# Side-chain swaps in a nanobody against a DUF503 family protein

The target is a DUF503 family protein from Luteitalea sp.

Target sequence: MTQLQELLERCREQLHAVPGVTGTGLGLKQGTTSDIVICVFVRPSTDVTKVKEVVEALVGTDRVEIQAMDTPEGSSSLPPTDDR

Starting nanobody, numbered sequentially along the chain: QVQLVESGGGLVQVGGSLRLSCVVSGSVSSLPYVGWYRQAPGKRREMVADIILYAPPKYAGSVKGRFTISRDNAKKTSYLQMNNVKPEDTGVYYCRLLYQGDYWGQGTQVTVSS

The two are predicted to dock like this:
Amino acid sequence: MTQLQELLERCREQLHAVPGVTGTGLGLKQGTTSDIVICVFVRPSTDVTKVKEVVEALVGTDRVEIQAMDTPEGSSSLPPTDDR
Amino acid sequence: QVQLVESGGGLVQVGGSLRLSCVVSGSVSSLPYVGWYRQAPGKRREMVADIILYAPPKYAGSVKGRFTISRDNAKKTSYLQMNNVKPEDTGVYYCRLLYQGDYWGQGTQVTVSS
């Protein structure tokens, strides 16, 4: 079990207590193919600035990425850059 | 390095009040989560109260209405105000900080005498 996975399990309850958070998990950092971070999913109307302040303080700026999703799935975060 | 030091414990009579403090030292710029936990002899450590930034405090049912958790980010300090204490409040009280890691203080003994 990685240190990042252990950190997520230790903090999962607290991360979910942040207003607007709908889910957490390990995932790829946006724009990378191999950098694993804690992903924090939020409802579309959430104050992302406040969520960012709390979750980055809880787990570290380089260990977390907030996904402000328009849909509840949030499985595809990469922009459609291939259309260019 | 991050360290937590609890203080304010001691002997208190049933129905009395006691204020615990937890001072956080080290490279800490905020207190995103602070919890107070207690452990009585022969029992598991249990959450008493906690507070996370931008959410209301939470309390164990057994202390709700009697205890109040607070924090002062400028002083890097959390307080647990214990009012109307009961014999079952006896135990070692620990503060916990989640801040890019999980940190616990050494504990402070609270003993409620009748």

All structures and binding outcomes here are computed predictions, and none comes from an assay.

## p.Tyr99Asp + p.Gln100Gly

This CDR3 pair comes out behind the starting design, the first baseline, in the prediction. Tyr99 packs on target Ala57, which aspartate only grazes. Gly100 keeps the backbone hydrogen bonds to target Ala57 and Leu58 and adds one to Arg63, but gives up packing on Val59 and Gly60. Lost packing may explain the result, though neither swap is isolated.

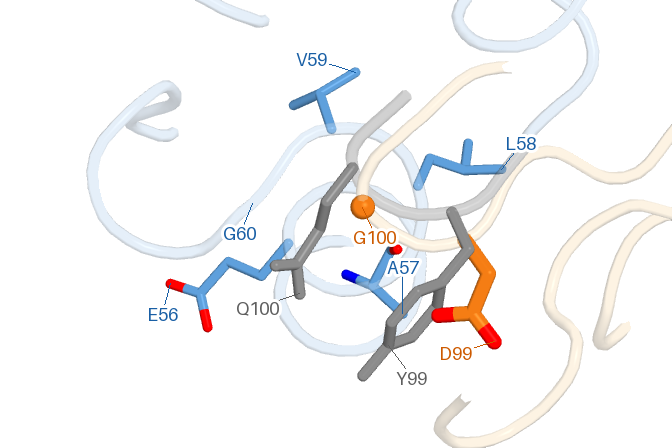
Swaps p.Tyr99Asp + p.Gln100Gly near target Ala57 to Gly60, with old side chains gray, new ones orange and target residues blue. In every panel, a dashed line is a polar contact in that particular model; some don't hold up in repeat predictions, and the text doesn't count them.

## p.Tyr99Val

Alone, p.Tyr99Val gives a predicted loss. Valine is hydrophobic but short, and scarcely reaches target Ala57 and Leu58. Binder Ile52 gains packing, while Asp102 stops packing on target Arg10. With both aspartate and valine falling short, reach may matter at position 99.

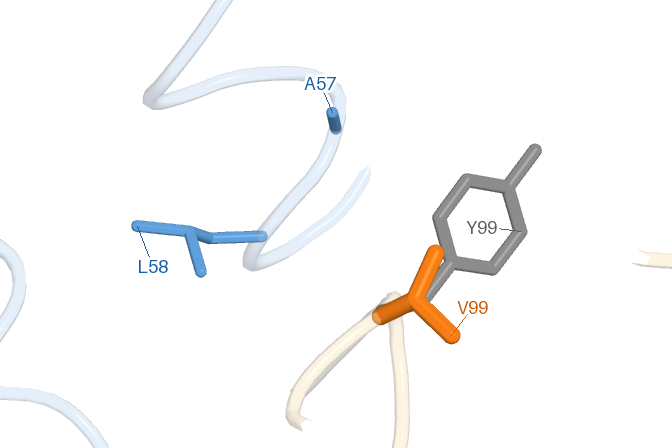
The p.Tyr99Val swap beside target Ala57 and Leu58.

## p.Pro32Leu

The predicted effect of p.Pro32Leu, in CDR1, is strongly negative. Proline rests against Ala57 and Leu58 on a target helix, whereas the leucine design has no reliable docking position. Proline's compact ring restrains the backbone, so it may both fit this surface and shape the loop.

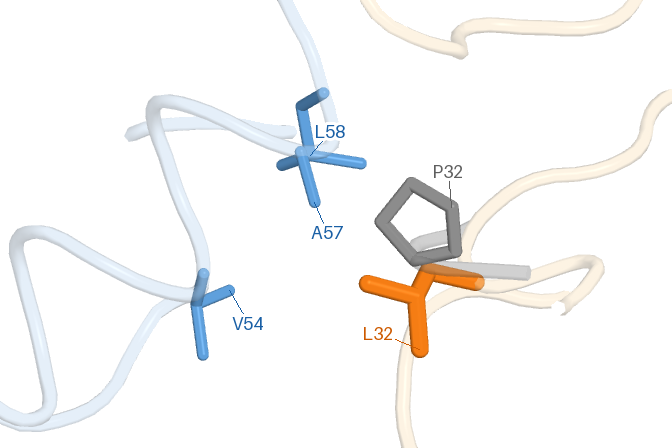
The p.Pro32Leu swap near target Val54, Ala57 and Leu58.

## p.Ala55Gln

In CDR2, p.Ala55Gln brings a predicted gain and becomes the baseline. Alanine hardly meets the target, but glutamine packs on target Pro19 and hydrogen-bonds to the backbone of Ala17, where a helix gives way to a loop. Its length and amide apparently outweigh the packing lost by binder Ile52 on target Val54 and by binder Tyr99 on target Ala57.

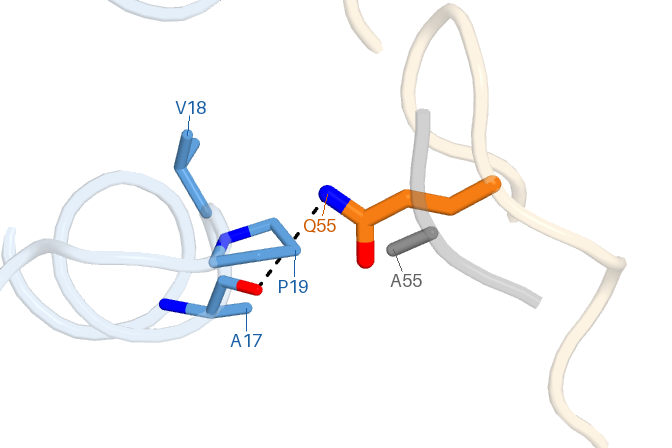
The p.Ala55Gln swap beside target Ala17, Val18 and Pro19.

## p.Arg96Val + p.Asp102Asn

Together, these CDR3 swaps are far inferior by the score. In the baseline, Arg96 hydrogen-bonds to the backbone of target Arg10, and Asp102 packs on that arginine and forms a salt bridge with it. The new design cannot be placed confidently. Valine has no side-chain donor and asparagine no charge, so either could be responsible.

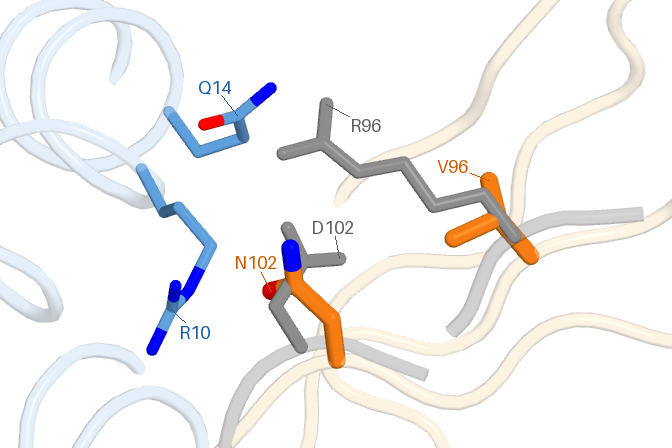
Swaps p.Arg96Val + p.Asp102Asn near target Arg10 and Gln14.

## p.Tyr54Arg

A large predicted loss follows p.Tyr54Arg in CDR2. Tyrosine packs on target Glu53 and Val54 and hydrogen-bonds to Glu53. Arginine could in principle pair with that glutamate, yet it holds no lasting contact. This helix face seems to suit a flat ring better than a flexible, charged chain.

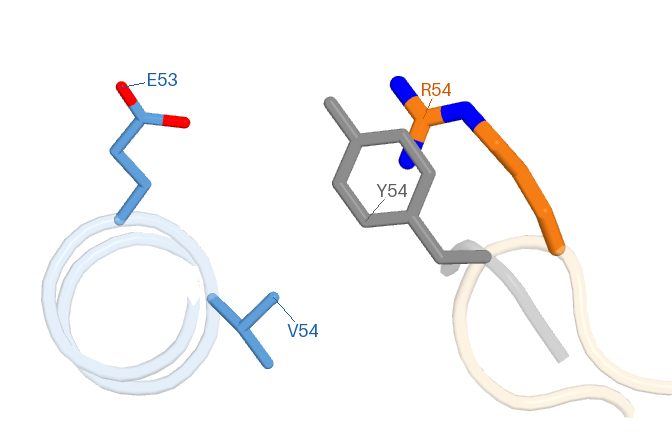
The p.Tyr54Arg swap beside target Glu53 and Val54.

## p.Ser30Tyr + p.Ile52Leu + p.Tyr54Phe

This design comes out ahead in the prediction, and all three swaps enter the baseline. Ile52 packs on target Gln14, whereas leucine settles against the hydrophobic Ala17, Val18, Val54 and Leu58. Phe54 packs on target Lys50, Glu53 and Val54 without tyrosine's hydrogen bond, and binder Gln55 also loses its bond. In CDR1, Tyr30 merely brushes target Ala57, as serine does. Leucine's fit is a plausible cause, but the swaps are not separated.

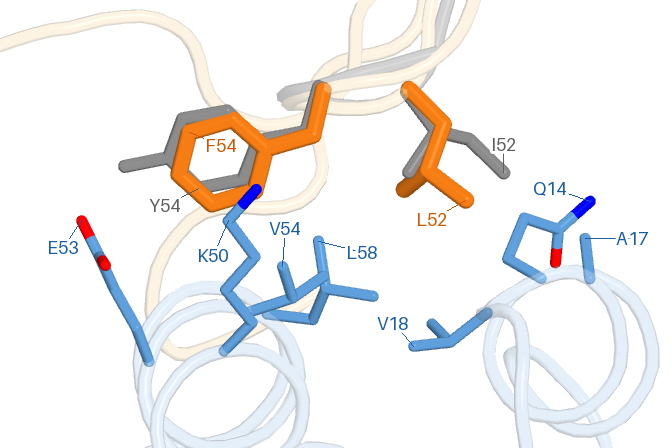
Swaps p.Ile52Leu + p.Tyr54Phe among target Gln14, Ala17, Val18, Lys50, Glu53, Val54 and Leu58.

## p.Leu52Asp + p.Gln55Leu

With these CDR2 swaps, the design falls far behind in the prediction. Leu52's hydrophobic packing and Gln55's contact with target Pro19 give way to an uncertain pose. Burying aspartate's charge among nonpolar side chains would be costly, although Leu55 may contribute too.

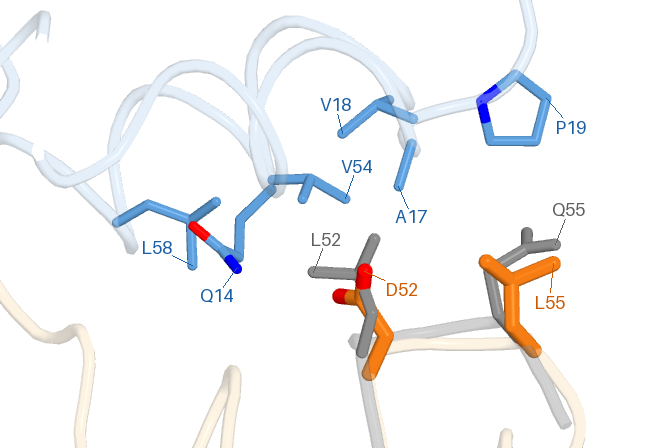
Swaps p.Leu52Asp + p.Gln55Leu laid onto the earlier pose, near target Ala17, Val18, Pro19, Val54 and Leu58.

## p.Phe54Tyr + p.Asp102Glu

The predicted effect of this pair is positive, making it the baseline. Tyr54 keeps the ring packing and restores the hydrogen bond to target Glu53. Glu102, one methylene longer than aspartate, retains the salt bridge to target Arg10 and also packs on it. Each swap adds an interaction, so either or both may help.

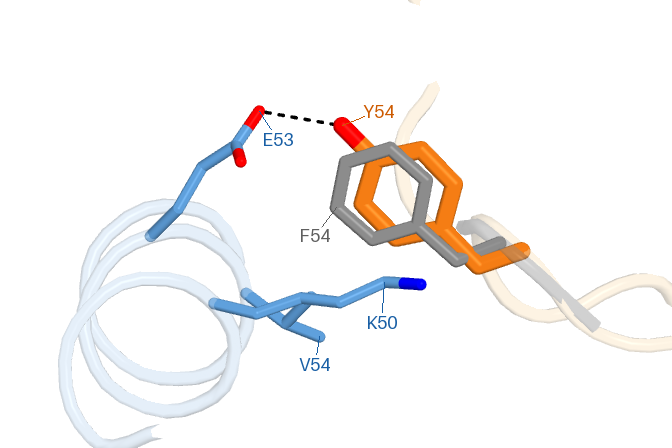
The p.Phe54Tyr swap beside target Lys50, Glu53 and Val54.

## p.Tyr33Phe + p.Tyr54His + p.Arg96Met

This combination produces a large predicted loss. In CDR1, Phe33 packs on target Gln14 just as tyrosine does. His54 still hydrogen-bonds to target Glu53, but its smaller ring loses the packing. Met96 cannot reproduce arginine's hydrogen bonds to target Gln14 and the Arg10 backbone. The contacts thus point toward positions 54 and 96.

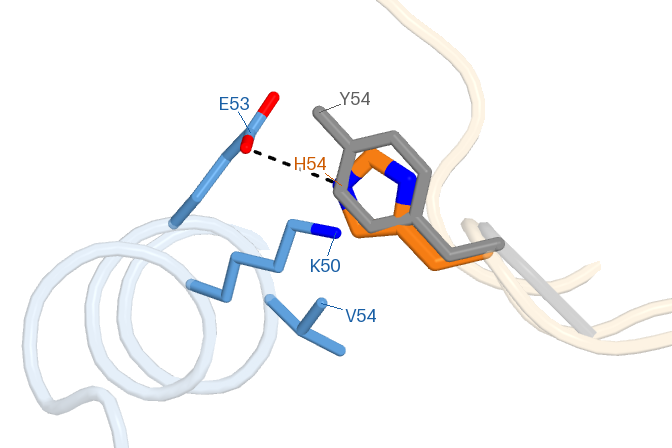
The p.Tyr54His swap near target Lys50, Glu53 and Val54.

## p.Gly101Arg

By the score, p.Gly101Arg in CDR3 is inferior to the baseline. Both residues make a backbone hydrogen bond with target Leu58, so the contacts do not explain the difference. The loop may favor glycine's flexibility or small size.

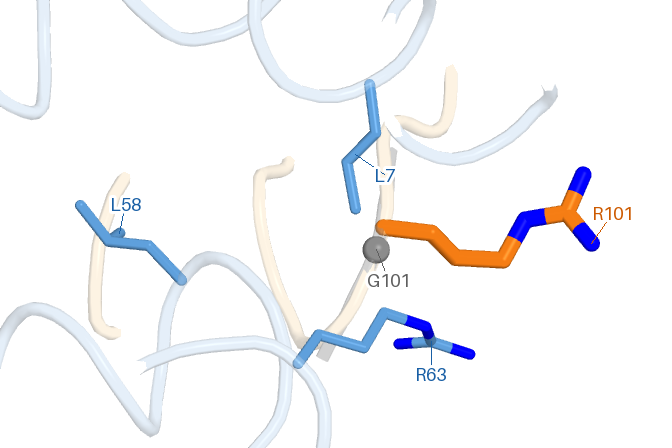
The p.Gly101Arg swap near target Leu7, Leu58 and Arg63.

## p.Tyr33Phe + p.Gln55Val + p.Gly101Glu

The predicted effect of these three swaps is strongly negative. Phe33 again packs on target Gln14, but the short Val55 slips away from Pro19. Glu101 trades the backbone bond with target Leu58 for a salt bridge to Arg63. Binder Arg96 also loses its bond to target Gln14, and Leu98 its packing on target Leu58. The new charge pair apparently cannot make up for these losses.

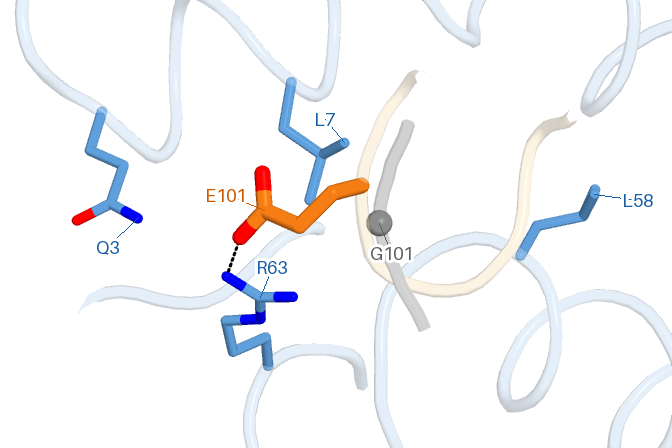
The p.Gly101Glu swap near target Gln3, Leu7, Leu58 and Arg63.

## p.Tyr33Leu + p.Tyr54Arg + p.Leu98Met

This design comes out far behind in the prediction. Leu33 keeps target Gln14 and adds Leu58. In CDR3, Met98 retains leucine's packing on target Cys11 and Leu58 while exchanging Gln14 for Leu7. Arg54 again finds no stable contact, and binder Gln55, Arg96 and Gln100 each lose an interaction. Since p.Tyr54Arg alone gives a large predicted loss, the other swaps are hard to judge.

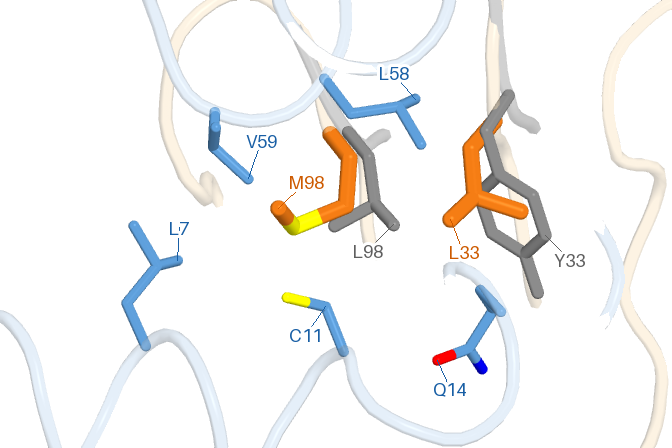
Swaps p.Tyr33Leu + p.Leu98Met near target Leu7, Cys11, Gln14, Leu58 and Val59.

## p.Pro32His + p.Gly101Leu

Here the pair yields a large predicted loss. The pose shifts: His32 only skims target Val54 and Ala57, in place of proline's packing, and Leu101 loses the backbone bond to target Leu58. Both positions also fare worse with a bulkier single swap, so each may contribute.

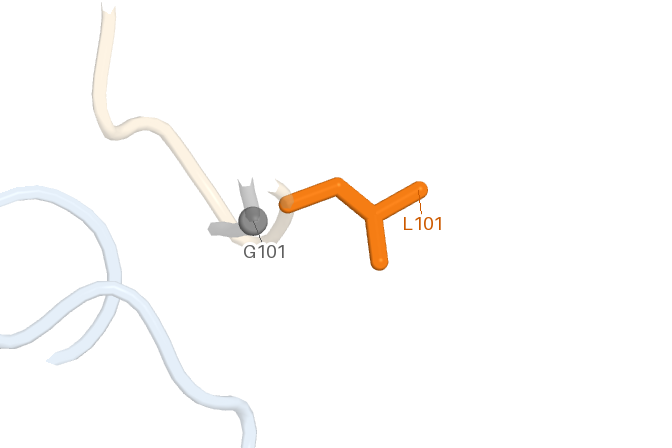
The p.Gly101Leu swap, with the old binder laid onto the new pose and no target residue close enough to draw.

## p.Leu52Phe + p.Gln100Gly

These two swaps are far inferior by the score. Phe52 packs on target Val18, Val54 and Leu58 but leaves Ala17, while Gly100 keeps its backbone bonds but leaves target Gly60. Binder Tyr54 loses its bond to target Glu53 and its packing on Lys50, and Pro32 loses target Leu58. The larger ring may displace its neighbors, though glycine could also loosen CDR3.

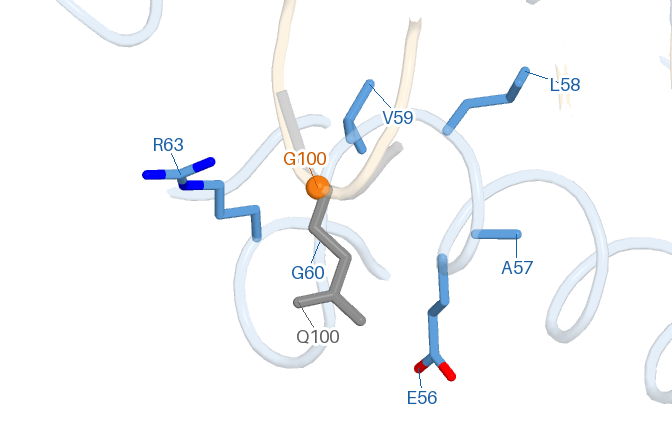
The p.Gln100Gly swap beside target Ala57 to Gly60 and Arg63.

## p.Tyr30Thr + p.Gln55Ala + p.Gln100Gly

Shrinking these three side chains has a strongly negative predicted effect. Thr30 loses even tyrosine's faint contact with target Ala57, Ala55 no longer packs on Pro19, and Gly100 again gives up Gly60. Position 100 keeps its backbone bonds, which suggests that they cannot substitute for side-chain packing.

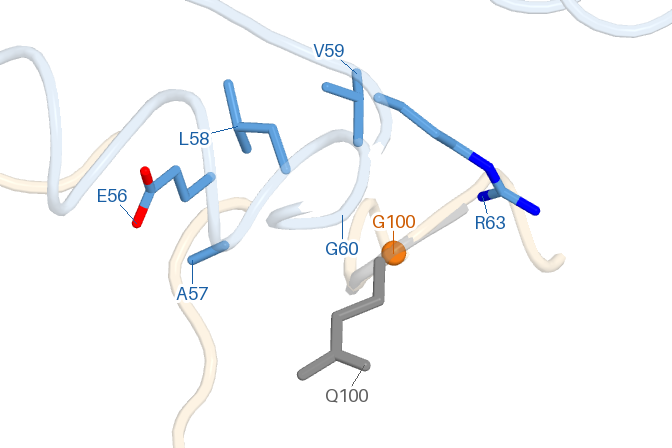
The p.Gln100Gly swap near target Glu56 to Gly60 and Arg63.

## p.Leu52Gly + p.Tyr54Ile

This CDR2 pair leaves the design far behind in the prediction. No dependable pose emerges. Glycine removes the side chain that packs on target Ala17, Val18 and Leu58, and isoleucine offers neither a ring nor a hydroxyl for target Glu53. Either change could undermine the loop's hold.

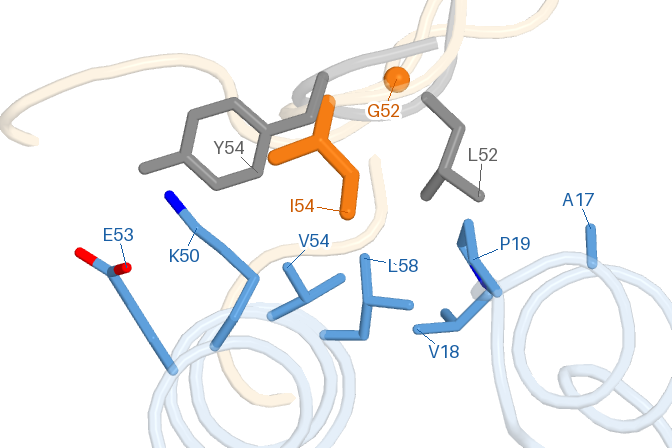
Swaps p.Leu52Gly + p.Tyr54Ile near target Ala17, Val18, Lys50, Glu53, Val54 and Leu58.

## p.Pro32Val + p.Gln55Leu + p.Gln100Lys

The combined result is a large predicted loss. Leu55 and Lys100 preserve their predecessors' contacts, but Val32 keeps only target Leu58, losing Ala57. Binder Tyr54 detaches from target Lys50 and Glu53, although binder Lys58 gains a salt bridge to target Glu13. Replacing proline may disturb the neighboring loop, but no swap is isolated.

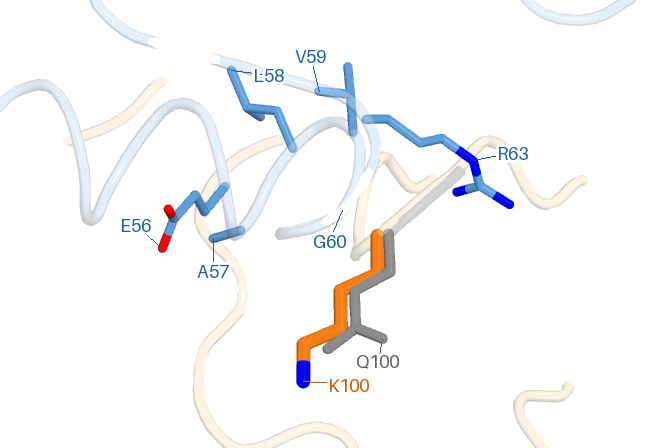
The p.Gln100Lys swap beside target Ala57 to Gly60 and Arg63.

## The resulting nanobody

The best design carries p.Ser30Tyr + p.Ile52Leu + p.Ala55Gln + p.Asp102Glu, with Tyr54 restored. It comes out far ahead of the start in the prediction, and its interface is modelled with confidence.

Final sequence: QVQLVESGGGLVQVGGSLRLSCVVSGSVSYLPYVGWYRQAPGKRREMVADILLYQPPKYAGSVKGRFTISRDNAKKTSYLQMNNVKPEDTGVYYCRLLYQGEYWGQGTQVTVSS

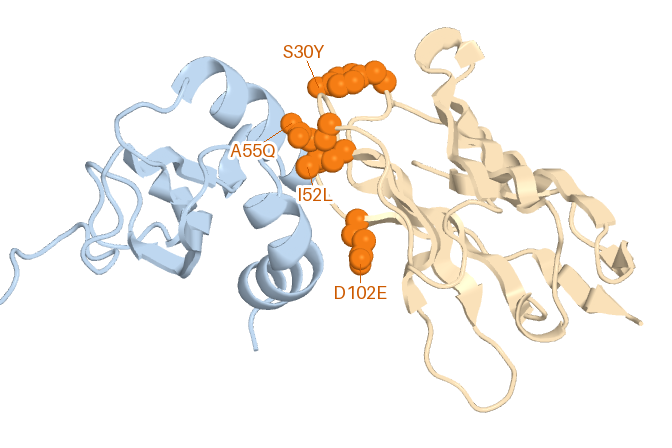
The whole final complex, with the target pale blue, the binder pale orange and side chains that differ from the start as orange spheres.

## What this target wants from a binder

In CDR1, the predictions favor compact Pro32 against target Ala57 and Leu58, with Tyr33 on target Gln14. In CDR2, they favor medium-sized, hydrophobic Leu52 against target Ala17, Val18 and Leu58. Beside it, Tyr54 supplies a ring for packing and a hydroxyl for target Glu53, while Gln55 is long enough to reach target Pro19.

In CDR3, they favor a hydrogen-bond donor at 96 and an acid at 102, both engaging target Arg10, with hydrophobic Leu98 on target Cys11, Gln14 and Leu58. Gln100 and Gly101 bond through their backbones to the target helix around Leu58, and Tyr99 is preferred to valine.

The predictions argue against replacing Pro32, putting arginine at 54 or enlarging Gly101. Evidence from combined swaps also cautions against charge or a large size change at 52, short side chains at 55 or 100, and nonpolar ones at 96.